Variants of a minibinder against a DNA helicase

The starting design is a helical minibinder of 63 residues that rests against its target, a DNA helicase, mainly through helices 1, 2 and 4. Every structure and outcome here is a computational prediction, and none comes from an assay.

Target sequence: MNLTETNAFLAWVTQHDGRVSNAPSAVEIWQASLNNATPAEAKQAILEHYRGNEDTPASPAGIRKRTLTIRTTAEAQTRAITATAPVKHPNSWRSRNPEEWDRLTEQGKQDRRAELAARGLL

Starting design: SEYERNKAIAEEIYSYREYYFKEGYEEYGRQATDVLFYILKKSELPKKDPMFSKLFEFLLLLA

Structure prediction before any mutation:
Amino acid sequence: MNLTETNAFLAWVTQHDGRVSNAPSAVEIWQASLNNATPAEAKQAILEHYRGNEDTPASPAGIRKRTLTIRTTAEAQTRAITATAPVKHPNSWRSRNPEEWDRLTEQGKQDRRAELAARGLL
Amino acid sequence: SEYERNKAIAEEIYSYREYYFKEGYEEYGRQATDVLFYILKKSELPKKDPMFSKLFEFLLLLA
Repeated sequence: MNLTETNAFLAWVTQHDGRVSNAPSAVEIWQASLNNATPAEAKQAILEHYRGNEDTPASPAGIRKRTLTIRTTAEAQTRAITATAPVKHPNSWRSRNPEEWDRLTEQGKQDRRAELAARGLL
Repeated sequence: SEYERNKAIAEEIYSYREYYFKEGYEEYGRQATDVLFYILKKSELPKKDPMFSKLFEFLLLLA
């Protein structure tokens, strides 16, 4: 978001939580944190924060993390919305290799969990 | 070669990516991300191809 969008965003947030400042210095800090986020992503992140946590005010770092998750999820949903698919696609590697698909699915699940653990992300 | 075989498999599975998040295909999408992650982790694809390197990191973060 640019400074104009960030200013409007904080004006909206402070209406819901007076602990979140919309002073010019706060606008600069929030803009730096949300420079790559859209207003829609930032709004959704605020709504999610207050649905799950009313004890702490929204913070620039916390909302930035939520906007990254929201963007990733929205990109995945956009791909799904534009897709048309039968479950059994005739040219699918899965359709031609069903037993290997099942084996690789289980192995991939285990390997992904191990990689997340190795990175400290579990 | 094993590299080229793994590349062909990964490209084919990825070419159906539009089904991974389609309503009614959620289990297929979950399985596909696990299968693709395994192939990428066990191959040289992420090390030799920037597209597969980015895909590997993306699949890792799909929790």

In binder helix 1, Ile9 and Ile13 lie against target Trp93. In helix 2, Gln31, Ala32 and Val35 gather around target Trp101, while the binder's Phe37 covers target Asp111, Arg112 and Glu115. Helix 4 offers backbone hydrogen bonds to target Arg112, and its Glu57 pairs with target Arg119. All mutations are in the binder, and each variant is compared with the working design, the best so far.

1. Does the variant with p.Tyr25Phe and p.Phe37Tyr bind more tightly than the starting design? Result: No, less tightly, by prediction. In the starting design, loop residue Tyr25 hydrogen-bonds to the backbone of target Val87. Phenylalanine lacks its hydroxyl, while binder position 37 gains one near the target's charged residues. Either change might matter, but the variant cannot be placed reliably, so its contacts are unknown.

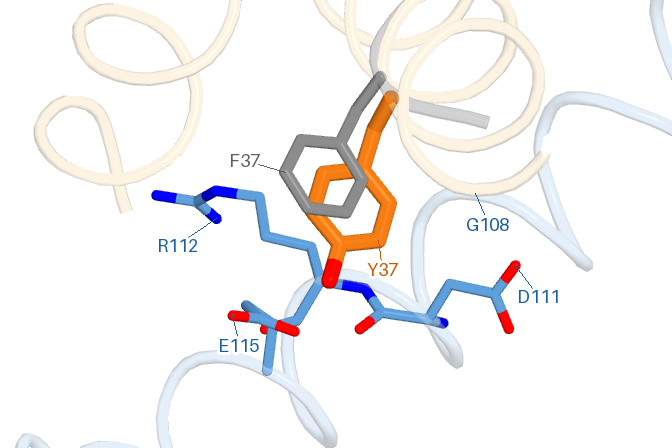
The p.Phe37Tyr mutation, overlaid on the earlier pose, with the old side chain gray, the new one orange, and target Gly108, Asp111, Arg112 and Glu115 blue. Only one of the repeated predictions is pictured each time, with dashes for its possible hydrogen bonds; the discussion ignores those that don't recur across predictions.

2. Is the variant with p.Ile9Leu and p.Glu26Asp a stronger binder than the starting design? Result: Yes, it is predicted to be stronger. Binder position 9 loses its steady contact with target Trp93, and position 26, in helix 2, has no lasting target contact before or after. The binder shifts: its Tyr14 meets target Ile81 and Thr82, its Tyr16 reaches target Trp101, and its Glu12 gives up bonds to target Trp93 and Arg96. The gain may come from this reseating. Both mutations enter the working design.

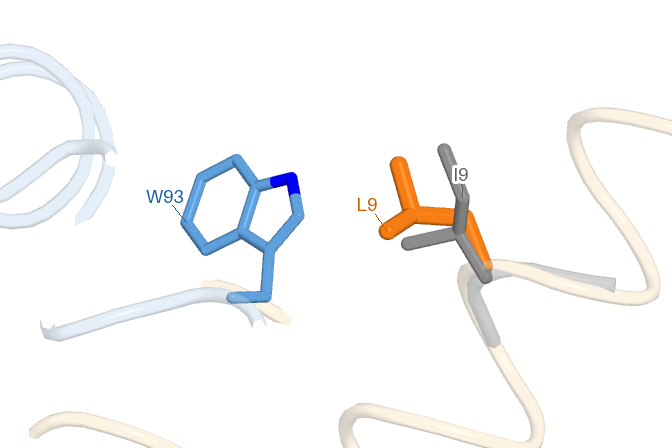
The p.Ile9Leu mutation beside target Trp93, with the old binder overlaid on the new pose.

3. Is the variant with p.Glu12Met and p.Glu57Arg worth pursuing for binding? Result: No, it is predicted to bind far worse. Binder Glu12, in helix 1, only grazes the target, but Glu57 forms a salt bridge with target Arg119. Reversing that charge plausibly turns attraction into repulsion, though no dependable pose emerges to confirm it.

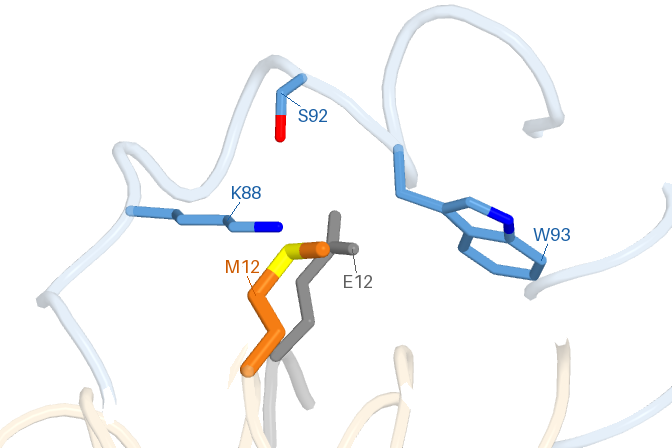
The p.Glu12Met mutation, overlaid on the earlier pose, near target Lys88, Ser92 and Trp93.

4. Does the variant with p.Glu18Asn, p.Phe37Gly and p.Leu62Glu bind more tightly than the working design? Result: No, far less tightly, as modelled. Binder Glu18 in helix 1 and Leu62 in helix 4 make only glancing contacts, whereas Phe37 rests on target Asp111 and Arg112. Glycine removes that ring and may loosen helix 2, and the new Glu62 could repel target Glu41. The variant's placement is too uncertain to tell these apart.

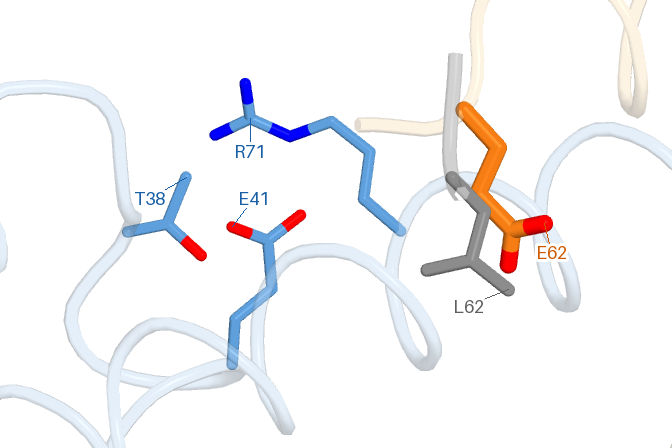
The p.Leu62Glu mutation with target Thr38, Glu41 and Arg71.

5. Is the variant with p.Tyr14Ala, p.Tyr16Thr and p.Lys42Asn a stronger binder than the working design? Result: Yes, it is computed to be stronger. In helix 1, Ala14 loses the tyrosine's hydrogen bond to target Thr78. Binder Thr16 trades broad aromatic packing and a bond to target Ser92 for a hydrogen bond to the backbone of target Pro90. Position 42, in helix 2, skims target Asp111 either way. Binder Glu12 and Glu18 gain hydrogen bonds to the target's Trp93 backbone and Thr82, respectively, so smaller side chains may let helix 1 settle better. All three mutations are kept.

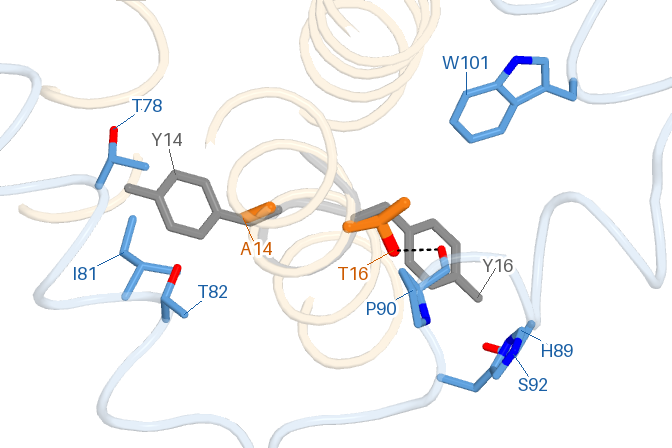
The p.Tyr16Thr and p.Tyr14Ala mutations with target Thr78, Ile81, Thr82, Pro90 and Ser92.

6. Is the variant with p.Ile13Met and p.Asp34Arg worth pursuing for binding? Result: No, it is expected to bind worse. Binder Met13 keeps target Trp93 and adds Trp101. In helix 2, Arg34 retains the aspartate's packing but loses its salt bridge to target Arg112. A positive charge near target Lys109 and Arg112 may be unwelcome, and binder Glu12 also loses its bond to the target backbone.

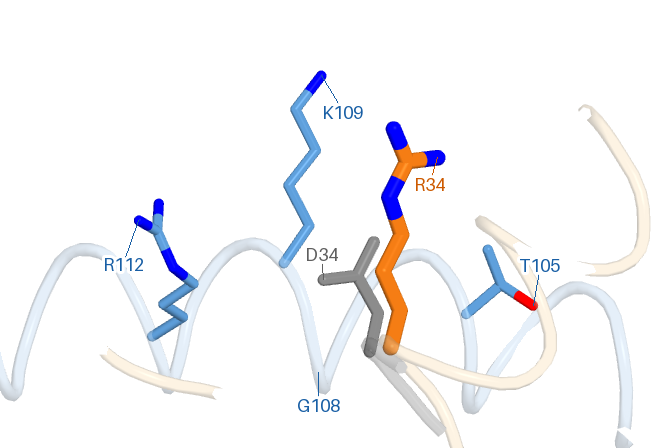
The p.Asp34Arg mutation with target Thr105, Gly108, Lys109 and Arg112.

7. Does the variant with p.Leu62Ser and p.Ala63Gln bind more tightly than the working design? Result: Yes, more tightly, by prediction. These C-terminal residues previously only brush the target, and Ser62 still does. Binder Gln63 and Leu60 now make backbone hydrogen bonds to target Arg112, which loses its salt bridge with binder Asp34. A more polar tail may present its backbone better to that arginine. Both mutations are carried forward.

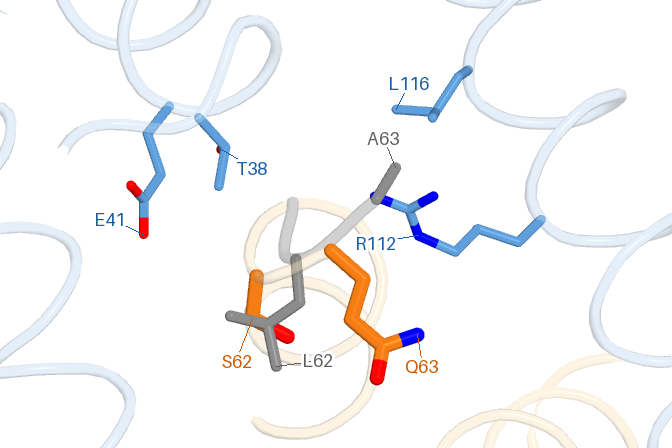
The p.Ala63Gln and p.Leu62Ser mutations with target Thr38, Glu41, Arg112 and Leu116.

8. Is the variant with p.Phe52Met and p.Leu55Thr a stronger binder than the working design? Result: No, it is predicted to be weaker. Both original helix 4 residues lean on target Ile81. Binder Met52 hardly reaches it, while Thr55 keeps it but loses target Thr78. Backbone bonds from binder Leu61 and Gln63 also disappear. This patch seems to prefer bulky hydrophobic cover.

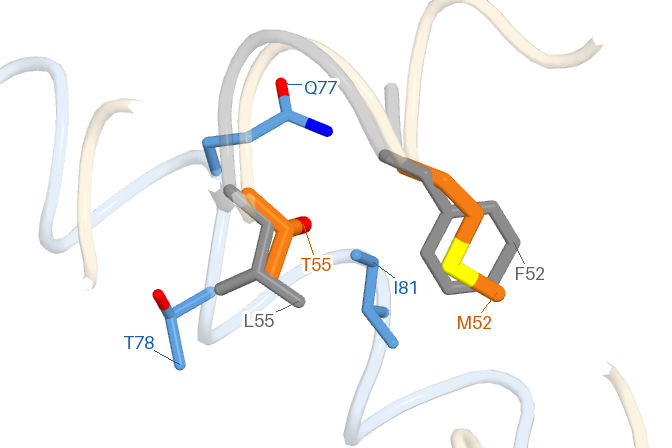
The p.Leu55Thr and p.Phe52Met mutations with target Gln77, Thr78 and Ile81.

9. Is the variant with p.Phe37Tyr and p.Leu60Trp worth pursuing for binding? Result: No, its modelled binding is far worse. In helix 4, Trp60 keeps the leucine's contacts and adds target Leu121. Binder Tyr37 loses target Glu115, and binder Lys41 switches its salt bridge from Glu115 to target Asp111. The larger side chains may crowd this stretch, but the contacts do not explain so large a drop.

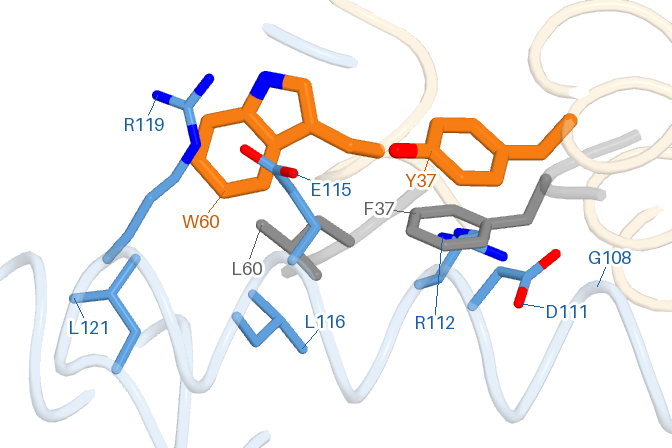
The p.Leu60Trp and p.Phe37Tyr mutations with target Asp111, Arg112, Glu115, Leu116, Arg119 and Leu121.

10. Does the variant with p.Gln31His and p.Val35Leu bind more tightly than the working design? Result: No, less tightly, as computed. In helix 2, His31 stays against target Trp101 and Thr105 but lacks the glutamine's hydrogen bond to Trp101. Binder Leu35, longer than valine, reaches target Trp93 and leaves Thr105. The missing bond or the altered fit could be responsible.

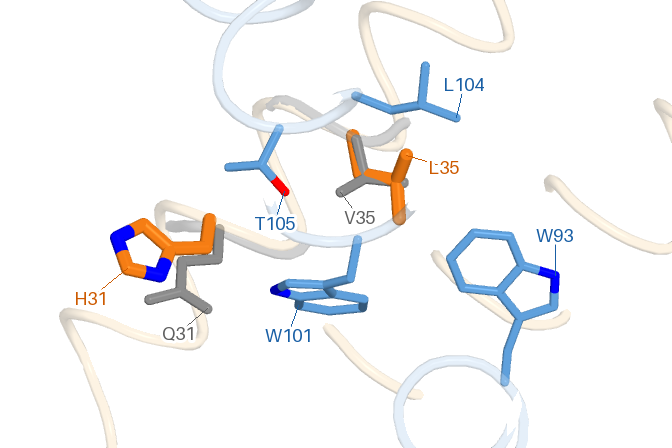
The p.Val35Leu and p.Gln31His mutations with target Trp93, Trp101, Leu104 and Thr105.

11. Is the variant with p.Phe56Asp and p.Leu61Met a stronger binder than the working design? Result: No, it is predicted to be far weaker. In helix 4, Asp56 exchanges packing against target Glu115 for a salt bridge with target Arg119. Binder Met61 loses the leucine's backbone bond to target Thr38 and its contacts with target Ala40 and Gln44. The binder shifts, and its Glu18 leaves target Thr82. The new charge pair apparently cannot repay these losses.

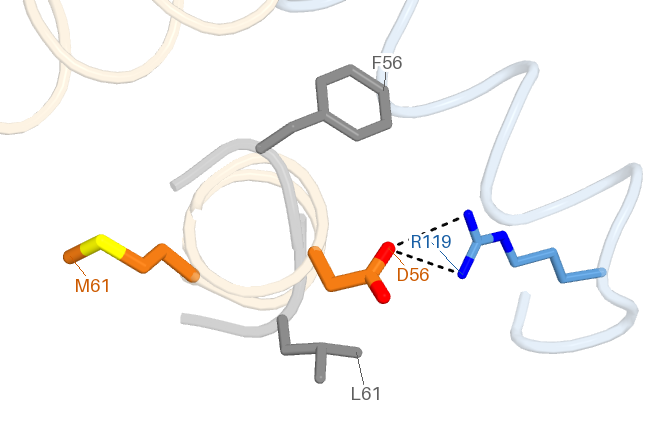
The p.Leu61Met and p.Phe56Asp mutations with target Arg119, the old binder overlaid on the new pose.

12. Is the variant with p.Arg17Lys, p.Lys41Ile and p.Leu61Val worth pursuing for binding? Result: No, it is expected to bind worse. Position 17, in helix 1, remains at the fringe of target Thr78. In helix 2, Ile41 touches target Asp111 but, being uncharged, cannot keep the salt bridge to target Glu115. The binder's shorter Val61 holds target Thr38 and Ala40 but misses Gln44. Either loss could contribute.

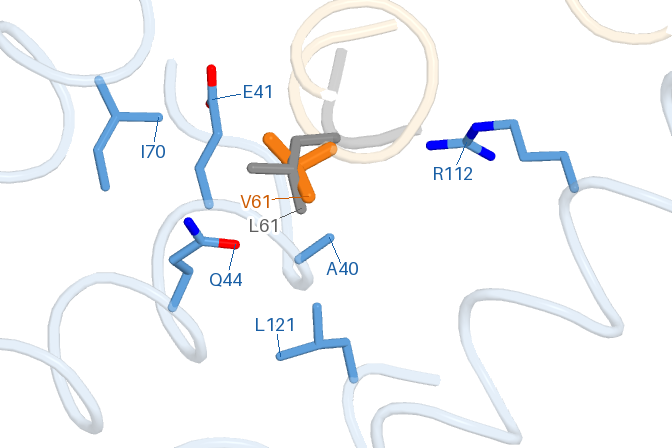
The p.Leu61Val mutation with target Ala40, Glu41, Gln44 and Ile70.

13. Does the variant with p.Gln31Ile and p.Leu61Gly bind more tightly than the working design? Result: No, far less tightly, by prediction. Binder Ile31 preserves the packing, but its nonpolar side chain cannot hydrogen-bond to target Trp101. Binder Gly61, with no side chain, lets go of target Thr38, Ala40 and Gln44. Loosening helices 2 and 4 together may explain the large fall.

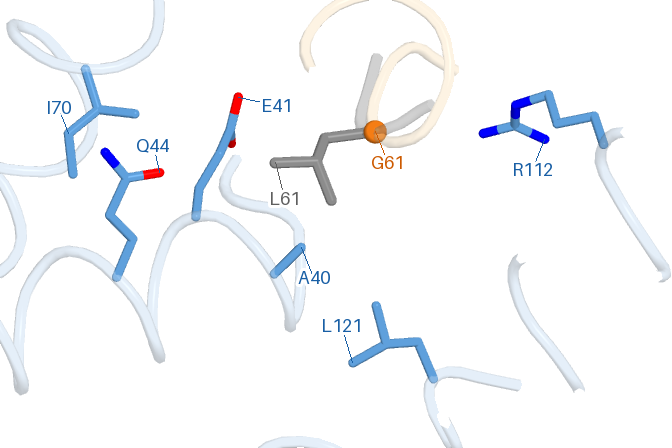
The p.Leu61Gly mutation with target Ala40, Gln44 and Arg112.

14. Is the variant with p.Ala32Ile and p.Leu59Trp a stronger binder than the working design? Result: No, it is modelled as far weaker. Binder Ala32 sits directly against target Trp101, and Leu59, in helix 4, bonds through its backbone to target Arg112. Both replacements add bulk where there may be no room, although the variant has no trustworthy pose in which to check.

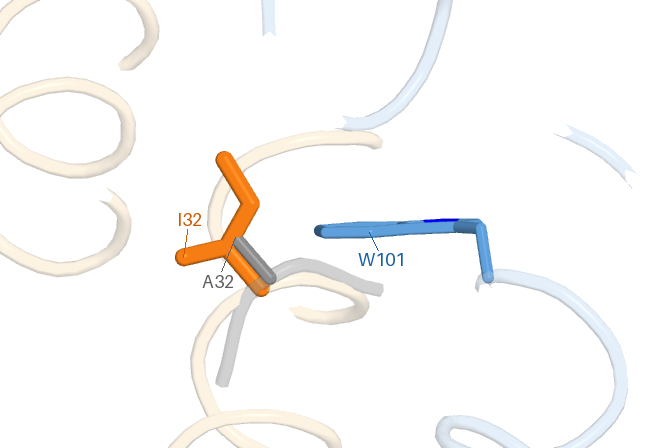
The p.Ala32Ile mutation beside target Trp101.

15. Is the variant with p.Phe58Gln and p.Leu60Phe worth pursuing for binding? Result: No, its computed binding is worse. In helix 4, Gln58 keeps target Ala74 but loses Glu75. Binder Phe60 adds packing against target Arg112, while its neighbour Leu59 loses a backbone bond to that arginine. Removing one ring may cost useful surface, and adding the other may disturb the backbone's approach.

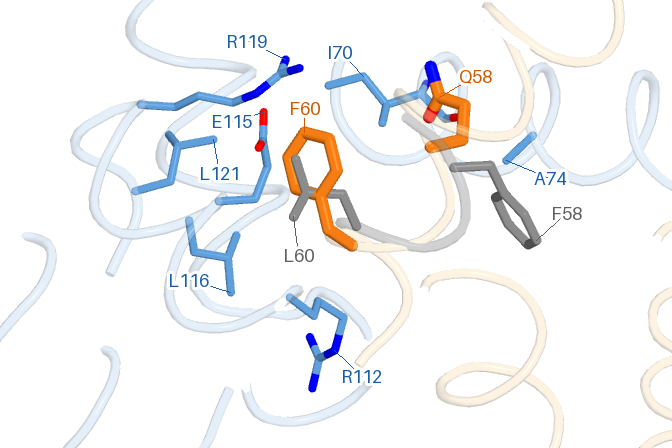
The p.Leu60Phe and p.Phe58Gln mutations with target Ala74, Arg112, Glu115, Leu116 and Arg119.

16. Does the variant with p.Ala32Gln and p.Phe52Arg bind more tightly than the working design? Result: No, far less tightly, as modelled. Binder position 32 again grows beside target Trp101, and a charged side chain replaces the ring covering target Ile81. Crowding and lost hydrophobic contact are both plausible causes, but where this variant sits remains unresolved.

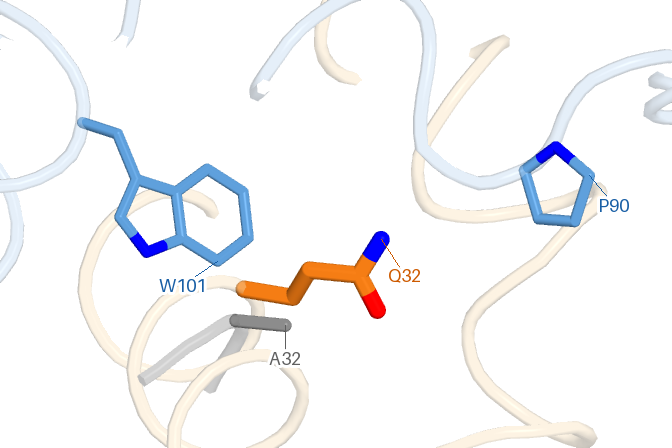
The p.Ala32Gln mutation, overlaid on the earlier pose, near target Pro90 and Trp101.

17. Is the variant with p.Gln31Thr and p.Met51Arg a stronger binder than the working design? Result: No, it is predicted to be weaker. The binder's shorter Thr31 still touches target Trp101 but, like histidine and isoleucine, makes no hydrogen bond to it. In helix 4, Arg51 keeps target Ile81 and loses Ala80. A new salt bridge from binder Glu18 to target Arg79 seems insufficient to compensate.

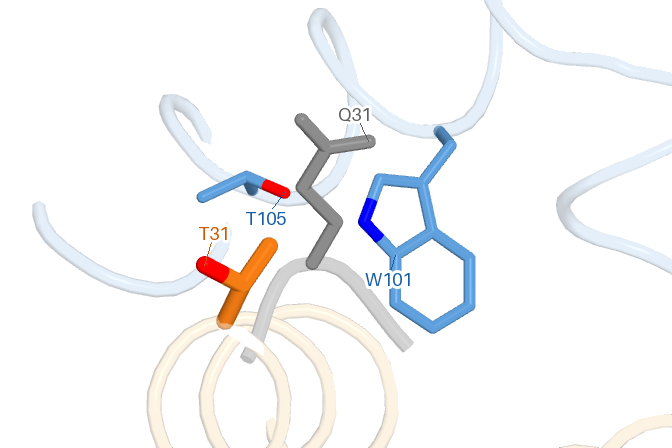
The p.Gln31Thr mutation with target Trp101 and Thr105.

The best design overall is variant 7, predicted to bind far better than the starting design. It carries p.Ile9Leu, p.Tyr14Ala, p.Tyr16Thr, p.Glu26Asp, p.Lys42Asn, p.Leu62Ser and p.Ala63Gln.

Final design: SEYERNKALAEEIASTREYYFKEGYDEYGRQATDVLFYILKNSELPKKDPMFSKLFEFLLLSQ

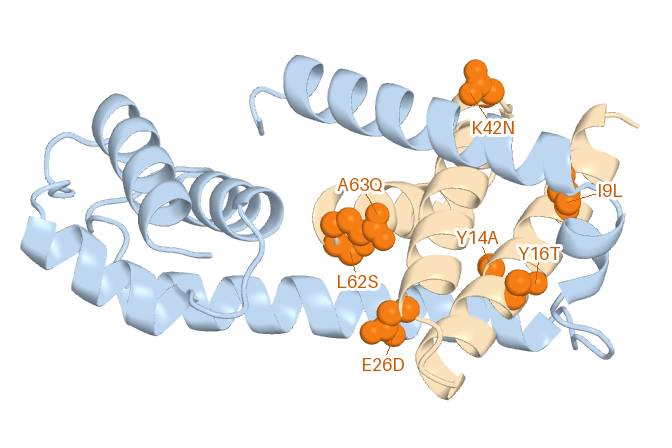
The whole final complex, with the target pale blue, the binder pale orange, and side chains that differ from the start as orange spheres.

What does this target want from a binder? No mutation is tested alone, so each preference is an inference. Around target Trp101, the predictions favor a binder with a hydrogen-bonding glutamine at 31, a small alanine at 32 and a compact valine at 35. Along the target's charged stretch from Asp111 to Arg119, they favor binder Phe37, Phe56 and Leu60 for packing, Lys41 and Glu57 for salt bridges, and a polar-ended tail whose backbone reaches target Arg112.

They also favor hydrophobic binder residues at 51, 52, 55 and 58 over the target surface from Ala74 to Ile81, and leucine at 61 against target Ala40 and Gln44. In helix 1, alanine at 14 and threonine at 16 appear preferable to tyrosines. The predictions disfavor added bulk at binder position 32, aromatic rings at 60, tyrosine at 37, arginine at 34 or 57, and glycine at 37 or 61.